Target, recombination protein NinB from Bacteroidales: MKDFRITTPKDKEAVKAYLDRLPDGKRYDVVVKLHREKRTLSQNNLFHLWCSCIADETGEDKARIKILLKEMFLGYKEYGLFGHKTFSLPSTSALDTKQMSEFMNKVQVWASAEMGILLPVPEDEFFYQFEEQYKNRI

Starting design, a 65-residue minibinder: SMSRAAKRRLIRWLHPSIARQFRDAQEYGIGIDDPIYILNAVAERKRLSREIYRALRRLLREEFS

Predicted starting complex, target first:
Amino acid sequence: MKDFRITTPKDKEAVKAYLDRLPDGKRYDVVVKLHREKRTLSQNNLFHLWCSCIADETGEDKARIKILLKEMFLGYKEYGLFGHKTFSLPSTSALDTKQMSEFMNKVQVWASAEMGILLPVPEDEFFYQFEEQYKNRI
Amino acid sequence: SMSRAAKRRLIRWLHPSIARQFRDAQEYGIGIDDPIYILNAVAERKRLSREIYRALRRLLREEFS
């Protein structure tokens, strides 16, 4: 698929030139839409949006979904405090960028393959619709 | 019943989303070797009609054959 972004009149002329070179006797679909800048989301913001999506799709509480995902893919960790040992789930804020990406990828694949829940990313064409639907759900 | 336009919009949404989810799984080495596994789970959850399922299966087979 050939994509153009028209910002200047020169860009528009490039599109016209491309259309002129298309073979005769073939059928084409041409889509023109107003450009919308994709927002960059922090990994944490996207993860919370995914938790909202999963909670809505399953009918479970968002906080319980977050706990479940951390339990499944990060596991309980041992912490020492004043000579006592406890087991608790790690904070996602304690993960570096690579660890967070790996965690979120596992969540995404599990949701799609096991639960049939498609968790979008900002790169998806329909991300804006997803974000509006779920961003304020509690 | 769902209109033809609504069916086309649903397919346009689901096909690229499933394809990207599968590519991500392959890139990160998570053990899914066929995008049809994702399609089947999505089809069950969304109760996709046979017509929509077959269209999505065809598109995914064409993309990942």

The site comprises the target's helical residues Glu57, Thr58 and one face of Glu102–Met115, plus loop residues from Gly116 to Phe126. The structures and effects described here are computed predictions, unverified by experiment. Each mutant is built on and compared with the reference, the best design so far. Initially that is the starting design, which has no reliable placement on the target.

The L14Q, I18V, R20H and A41E changes are predicted to hurt binding. The first three lie in binder helix 1 and the last in helix 2. Neither design docks convincingly, so contacts offer no explanation.

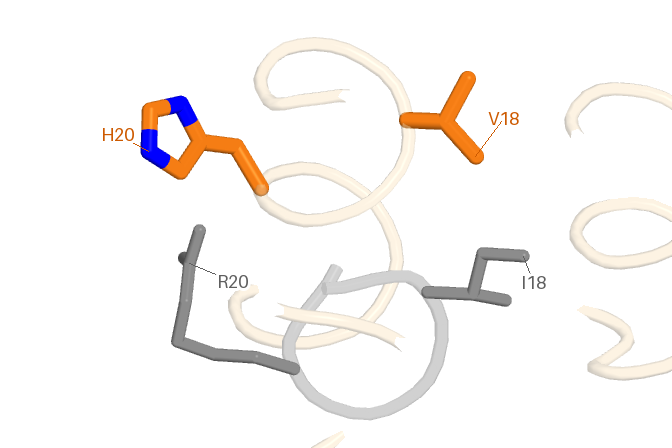
R20H and I18V superposed, with old side chains gray, new ones orange and no target residue (otherwise blue) close enough to draw. Each close-up shows one of several predicted models, with close polar atoms joined by dashes; the text counts only contacts that most of the models share.

A25I, I30V and V42T, in helix 1, the loop and helix 2 respectively, weaken predicted affinity. The binder's position remains uncertain, leaving the cause unknown.

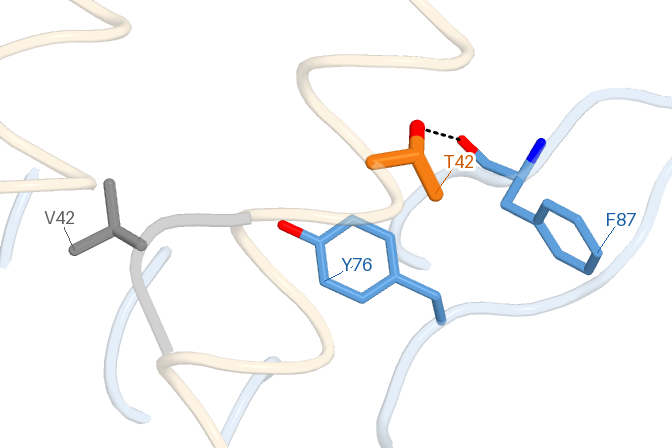
V42T superposed, with target Tyr76 and Phe87.

With W13Y, Q21N and A41S applied, binding is presumably greatly enhanced, and a defined interface appears. In helix 1, Tyr13 rests against target Phe126, while Asn21 meets target Gln108 and hydrogen bonds to Ser112. In helix 2, Ser41 hydrogen bonds to the target backbone at Ser112, Ala113 and Gly116. Small polar side chains plausibly suit this helix end, where backbone groups are exposed, though no one mutation can be credited. This mutant becomes the reference.

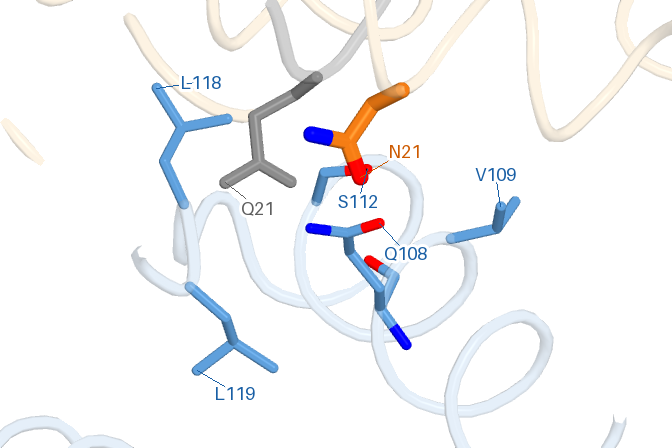
Q21N with target Gln108, Val109, Ser112, Leu118 and Leu119.

With Y13N, N21A and S41A introduced, computed affinity falls sharply. Binder Asn13 still reaches target Phe126, but Ala21 only grazes Ser112 and Leu118, and Ala41 merely touches Ala113. Neither alanine side chain can hydrogen bond, which may account for part of the loss.

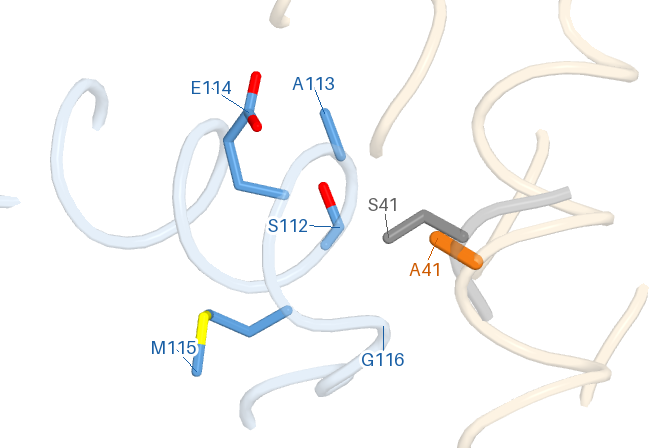
S41A with target Ser112 through Gly116.

The sequence containing S17Y, N21P, I38L and R45Q is expected to bind much more loosely, and has no dependable pose. In the reference, binder Ser17 lies against target Leu118 and Ile38 against Ser112 and Ala113. Binder Arg45 forms a salt bridge with target Glu57 and hydrogen bonds to the backbone of Glu57 and Met115. Glutamine lacks that charge, and proline at 21 may distort helix 1.

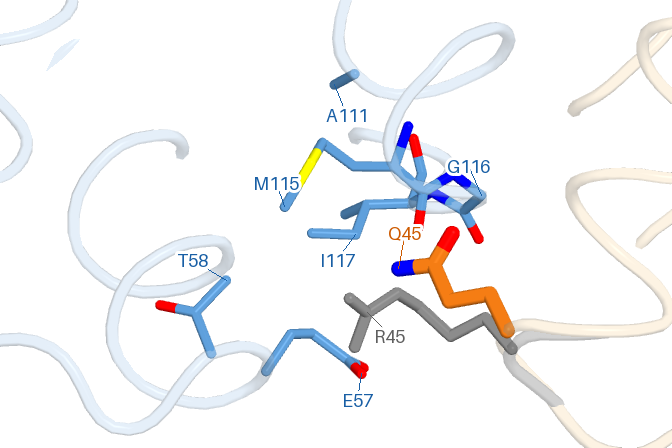
R45Q superposed, with target Glu57, Thr58 and Met115 through Ile117.

For predicted binding, R9K is very harmful, and the binder no longer docks reliably. Arg9, in helix 1, has no persistent target contact in the reference and lysine keeps its charge, so the contacts do not explain this.

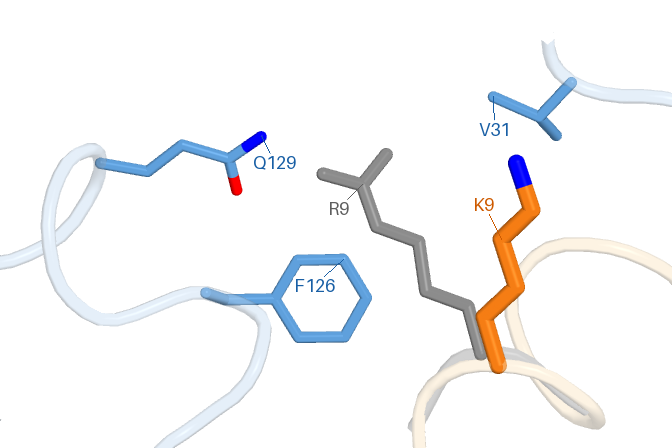
R9K superposed, with target Val31, Phe126 and Gln129.

The R4N, I18F and R20Q changes badly hurt modelled binding and leave the pose unresolved. Binder Arg4 is away from the interface, but Ile18 sits against target Leu118, and Arg20 lies along Val121 and pairs with Asp124. Losing that salt bridge or crowding Leu118 could each contribute.

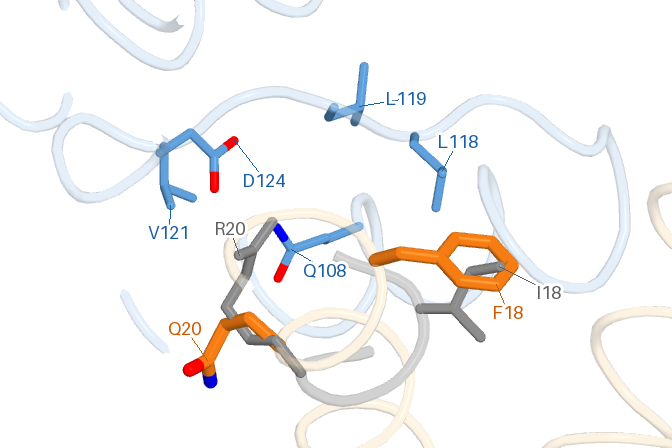
R20Q and I18F superposed, with target Gln108, Leu118, Leu119, Val121 and Asp124.

Y13R, L14V, I38V and S41R greatly weaken predicted affinity. Binder Arg13 keeps contact with target Phe126 and Val14 fits more closely against Leu118, but Val38 loses Ala113. Binder Arg41 trades serine's hydrogen bonds for one to the target's Glu114 backbone. Binder Asn21 and Ala25 also lose target Gln108 and Val109, respectively, suggesting a shift along the target helix.

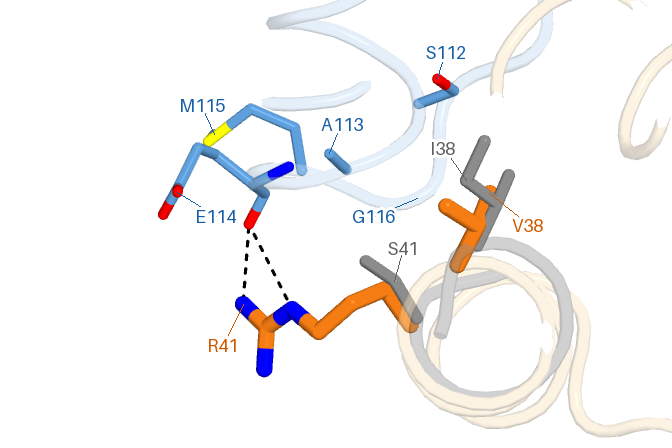
S41R and I38V with target Ser112 through Gly116.

With R12Y, I18V, I32F and S41V applied, binding is presumably much reduced, with no trustworthy pose. The mutations remove binder Arg12's salt bridge to target Glu125 and Ser41's hydroxyl, shorten the side chain facing target Leu118, and enlarge a loop residue that only brushes Val109 and Ala113. Their effects cannot be separated.

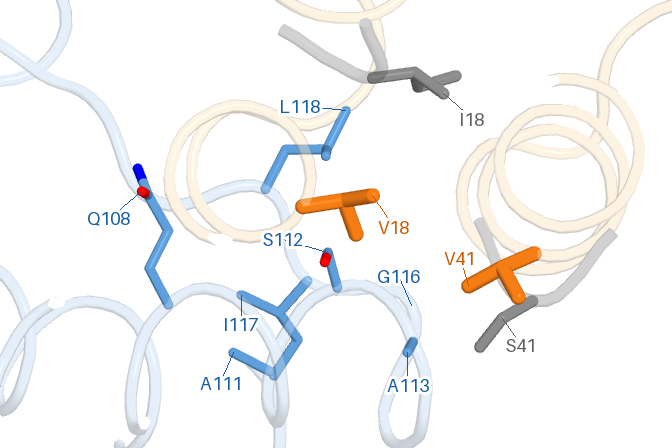
S41V and I18V superposed, with target Ser112, Ala113, Gly116 and Leu118.

With R20A introduced, computed affinity drops steeply. Alanine loses both the contact with target Val121 and the salt bridge to Asp124, and binder Asn21 slips off target Gln108. This single mutation suggests that arginine's length and charge help anchor helix 1.

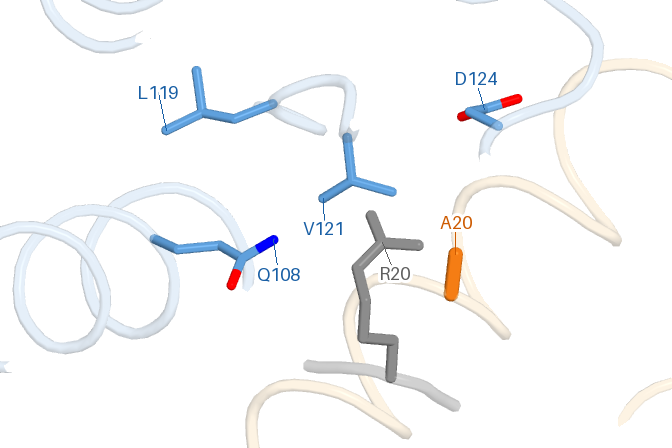
R20A with target Gln108, Leu119, Val121 and Asp124.

The sequence containing R12K, Y13L and R20H is predicted to bind far more loosely and finds no settled position. All three binder residues normally meet the target's Val121–Phe126 stretch. Lysine keeps its charge, but leucine lacks a ring, and the short, mostly neutral histidine probably cannot replace Arg20 at target Asp124.

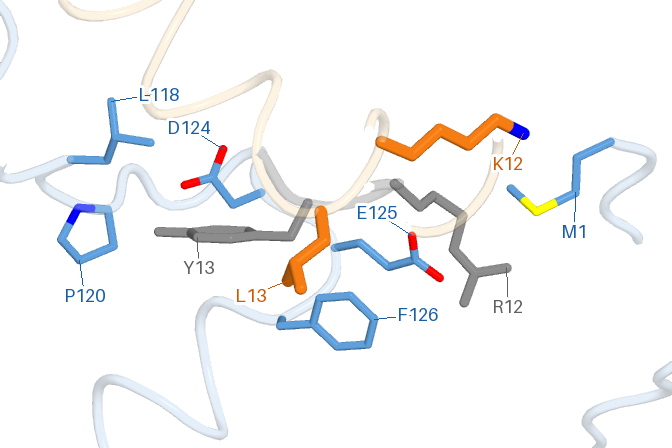
Y13L and R12K superposed, with target Asp124, Glu125 and Phe126.

For modelled binding, R9I, D24T and A25E are strongly harmful, and the docking becomes uncertain. Binder Asp24 only skims the target helix, whereas Ala25 sits against target Val109, a hydrophobic neighbor likely to disfavor glutamate. Replacing binder Arg9, already costly alone, may also matter.

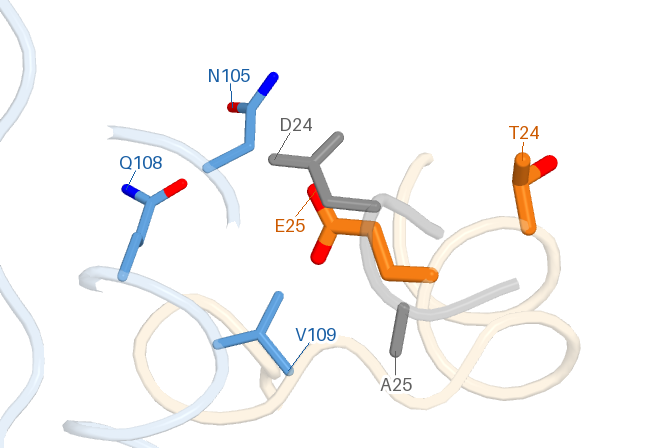
A25E and D24T superposed, with target Asn105, Gln108 and Val109.

The R8Y, R9M, R12Y and R45F changes severely hurt predicted binding, and no clear pose survives. Binder Arg8 and Arg9 have no lasting contacts, but Arg12 and Arg45 pair with target Glu125 and Glu57. Stripping so much positive charge plausibly suits this acidic site poorly.

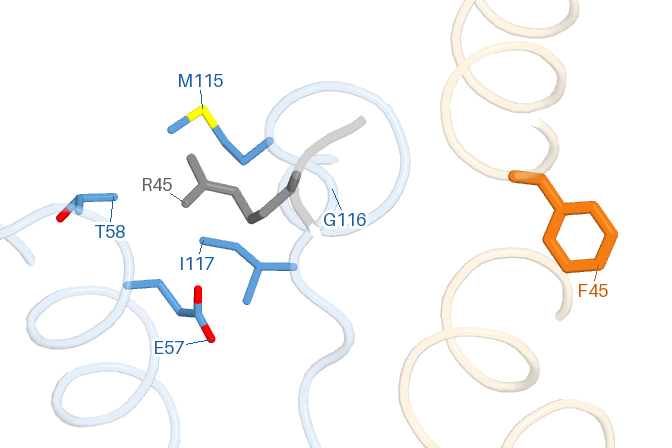
R45F superposed, with target Glu57, Thr58 and Met115 through Ile117.

R8M, I18M and I30N greatly weaken expected affinity and leave the binder without a firm placement. Binder Ile18 and the loop residue Ile30 cover target Leu118 and Val109, respectively. Flexible methionine and polar asparagine may cover these hydrophobic side chains less well.

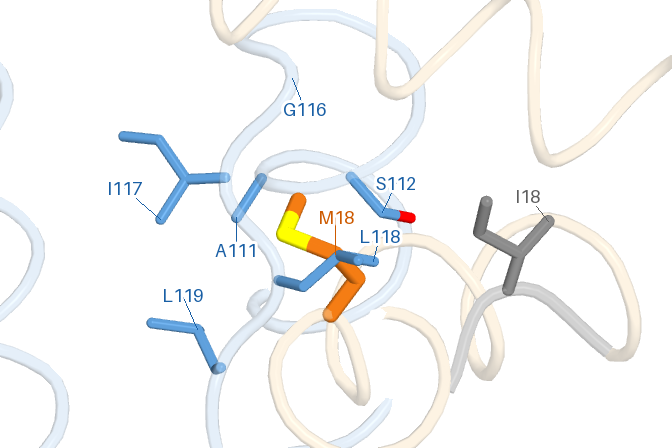
I18M superposed, with target Ala111, Ser112 and Gly116 through Leu119.

With D24Y applied, binding is presumably much enhanced. Where aspartate skims target Asn105, Gln108 and Val109, tyrosine lies against Asn105. Binder Arg20 gains hydrogen bonds to target Gln108 and the Leu119 backbone, and binder Asn21 exchanges its hydrogen bond to Ser112 for one to the Val109 backbone. The ring probably fills spare room and settles helix 1, and removing a negative charge near an acidic surface may help. This mutant becomes the reference.

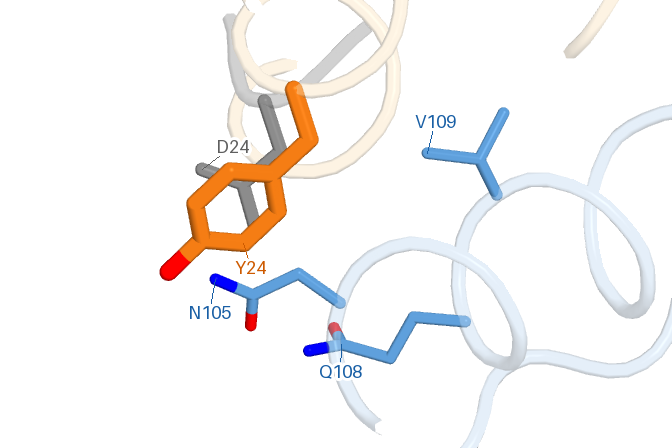
D24Y with target Asn105, Gln108 and Val109.

With R12I, Y13R, I32V and S41H introduced, computed affinity holds roughly steady. Binder Ile12 loses the salt bridge to target Glu125. Arg13 retains Phe126 but not tyrosine's contacts with Asp124 and Phe130, and Val32 brushes only Ala113. Binder His41 hydrogen bonds to the target's Ala113 backbone and touches Glu114. Elsewhere, binder Arg9 loses a contact with Phe126 and Tyr37 a hydrogen bond to Glu114. These positions evidently have some latitude in this background, but the reference is unchanged.

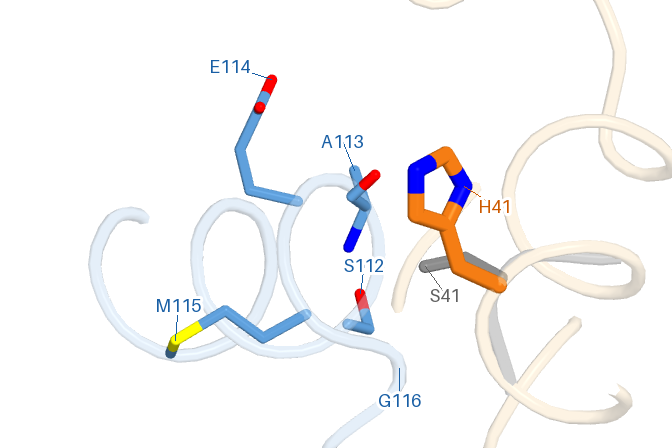
S41H with target Ser112 through Gly116.

The sequence containing R20N, Y28F and V42P is expected to bind far more loosely and cannot be placed reliably. Asparagine lacks the reach and charge of binder Arg20, and phenylalanine lacks the hydroxyl available for Tyr28's hydrogen bond to target Asn105. Proline may disturb helix 2 where Val42 meets target Gly116 and Leu118.

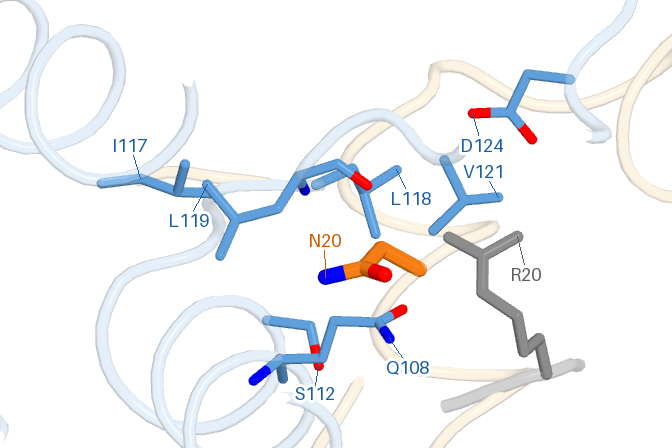
R20N superposed, with target Gln108, Leu119, Val121 and Asp124.

For predicted binding, R4P, L14Q, H15F and P16K are beneficial. Binder Gln14 rests against target Leu118, which leucine only grazes, while the other three positions stay out of contact. Binder Arg9 and Lys46 gain salt bridges to target Glu125 and Glu57, respectively, although Tyr13 loses Phe130 and Arg20 loses its hydrogen bonds to Gln108 and Leu119. Removing Pro16 may steady helix 1, but no mutation is isolated. All four are kept.

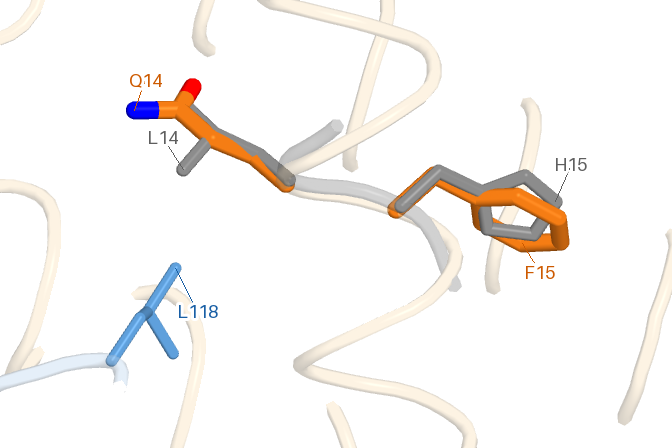
L14Q and H15F superposed, with target Leu118.

That mutant is the best design overall, with a confidently modelled interface and far better predicted binding than the start. It carries R4P, W13Y, L14Q, H15F, P16K, Q21N, D24Y and A41S.

Final sequence: SMSPAAKRRLIRYQFKSIARNFRYAQEYGIGIDDPIYILNSVAERKRLSREIYRALRRLLREEFS

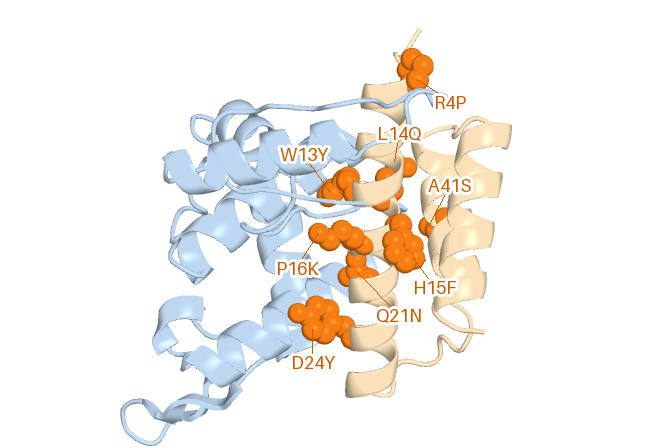
The final complex, with the target pale blue, the binder pale orange and side chains that differ from the start as orange spheres.

The predictions favor a binder with long, positive side chains at the site's acidic edges: Arg20 at target Asp124, Arg9 at Glu125, and Arg45 and Lys46 at Glu57. Along the target helix they favor tyrosines at binder positions 24 and 28 against Asn105, Asn21 for hydrogen bonding, and nonpolar Ala25 and Ile30 over Val109. Binder Ile18 and Val42 cover target Leu118, and Ile38 meets Ser112 and Ala113. Single mutations support only Arg9, Arg20 and Tyr24; the rest is inferred from contacts and combined changes.

Binder position 41 appears to suit a hydrogen-bond donor facing the target backbone, serine or possibly histidine. Tyr13 covers target Phe126, though arginine there and the loss of binder Arg12 are tolerated in one combination. The predictions argue against replacing binder Arg20 or Arg9, even with lysine in the latter case, and more tentatively against neutralizing Arg45, placing polar side chains at 25 or 30, or putting proline at 21 or 42.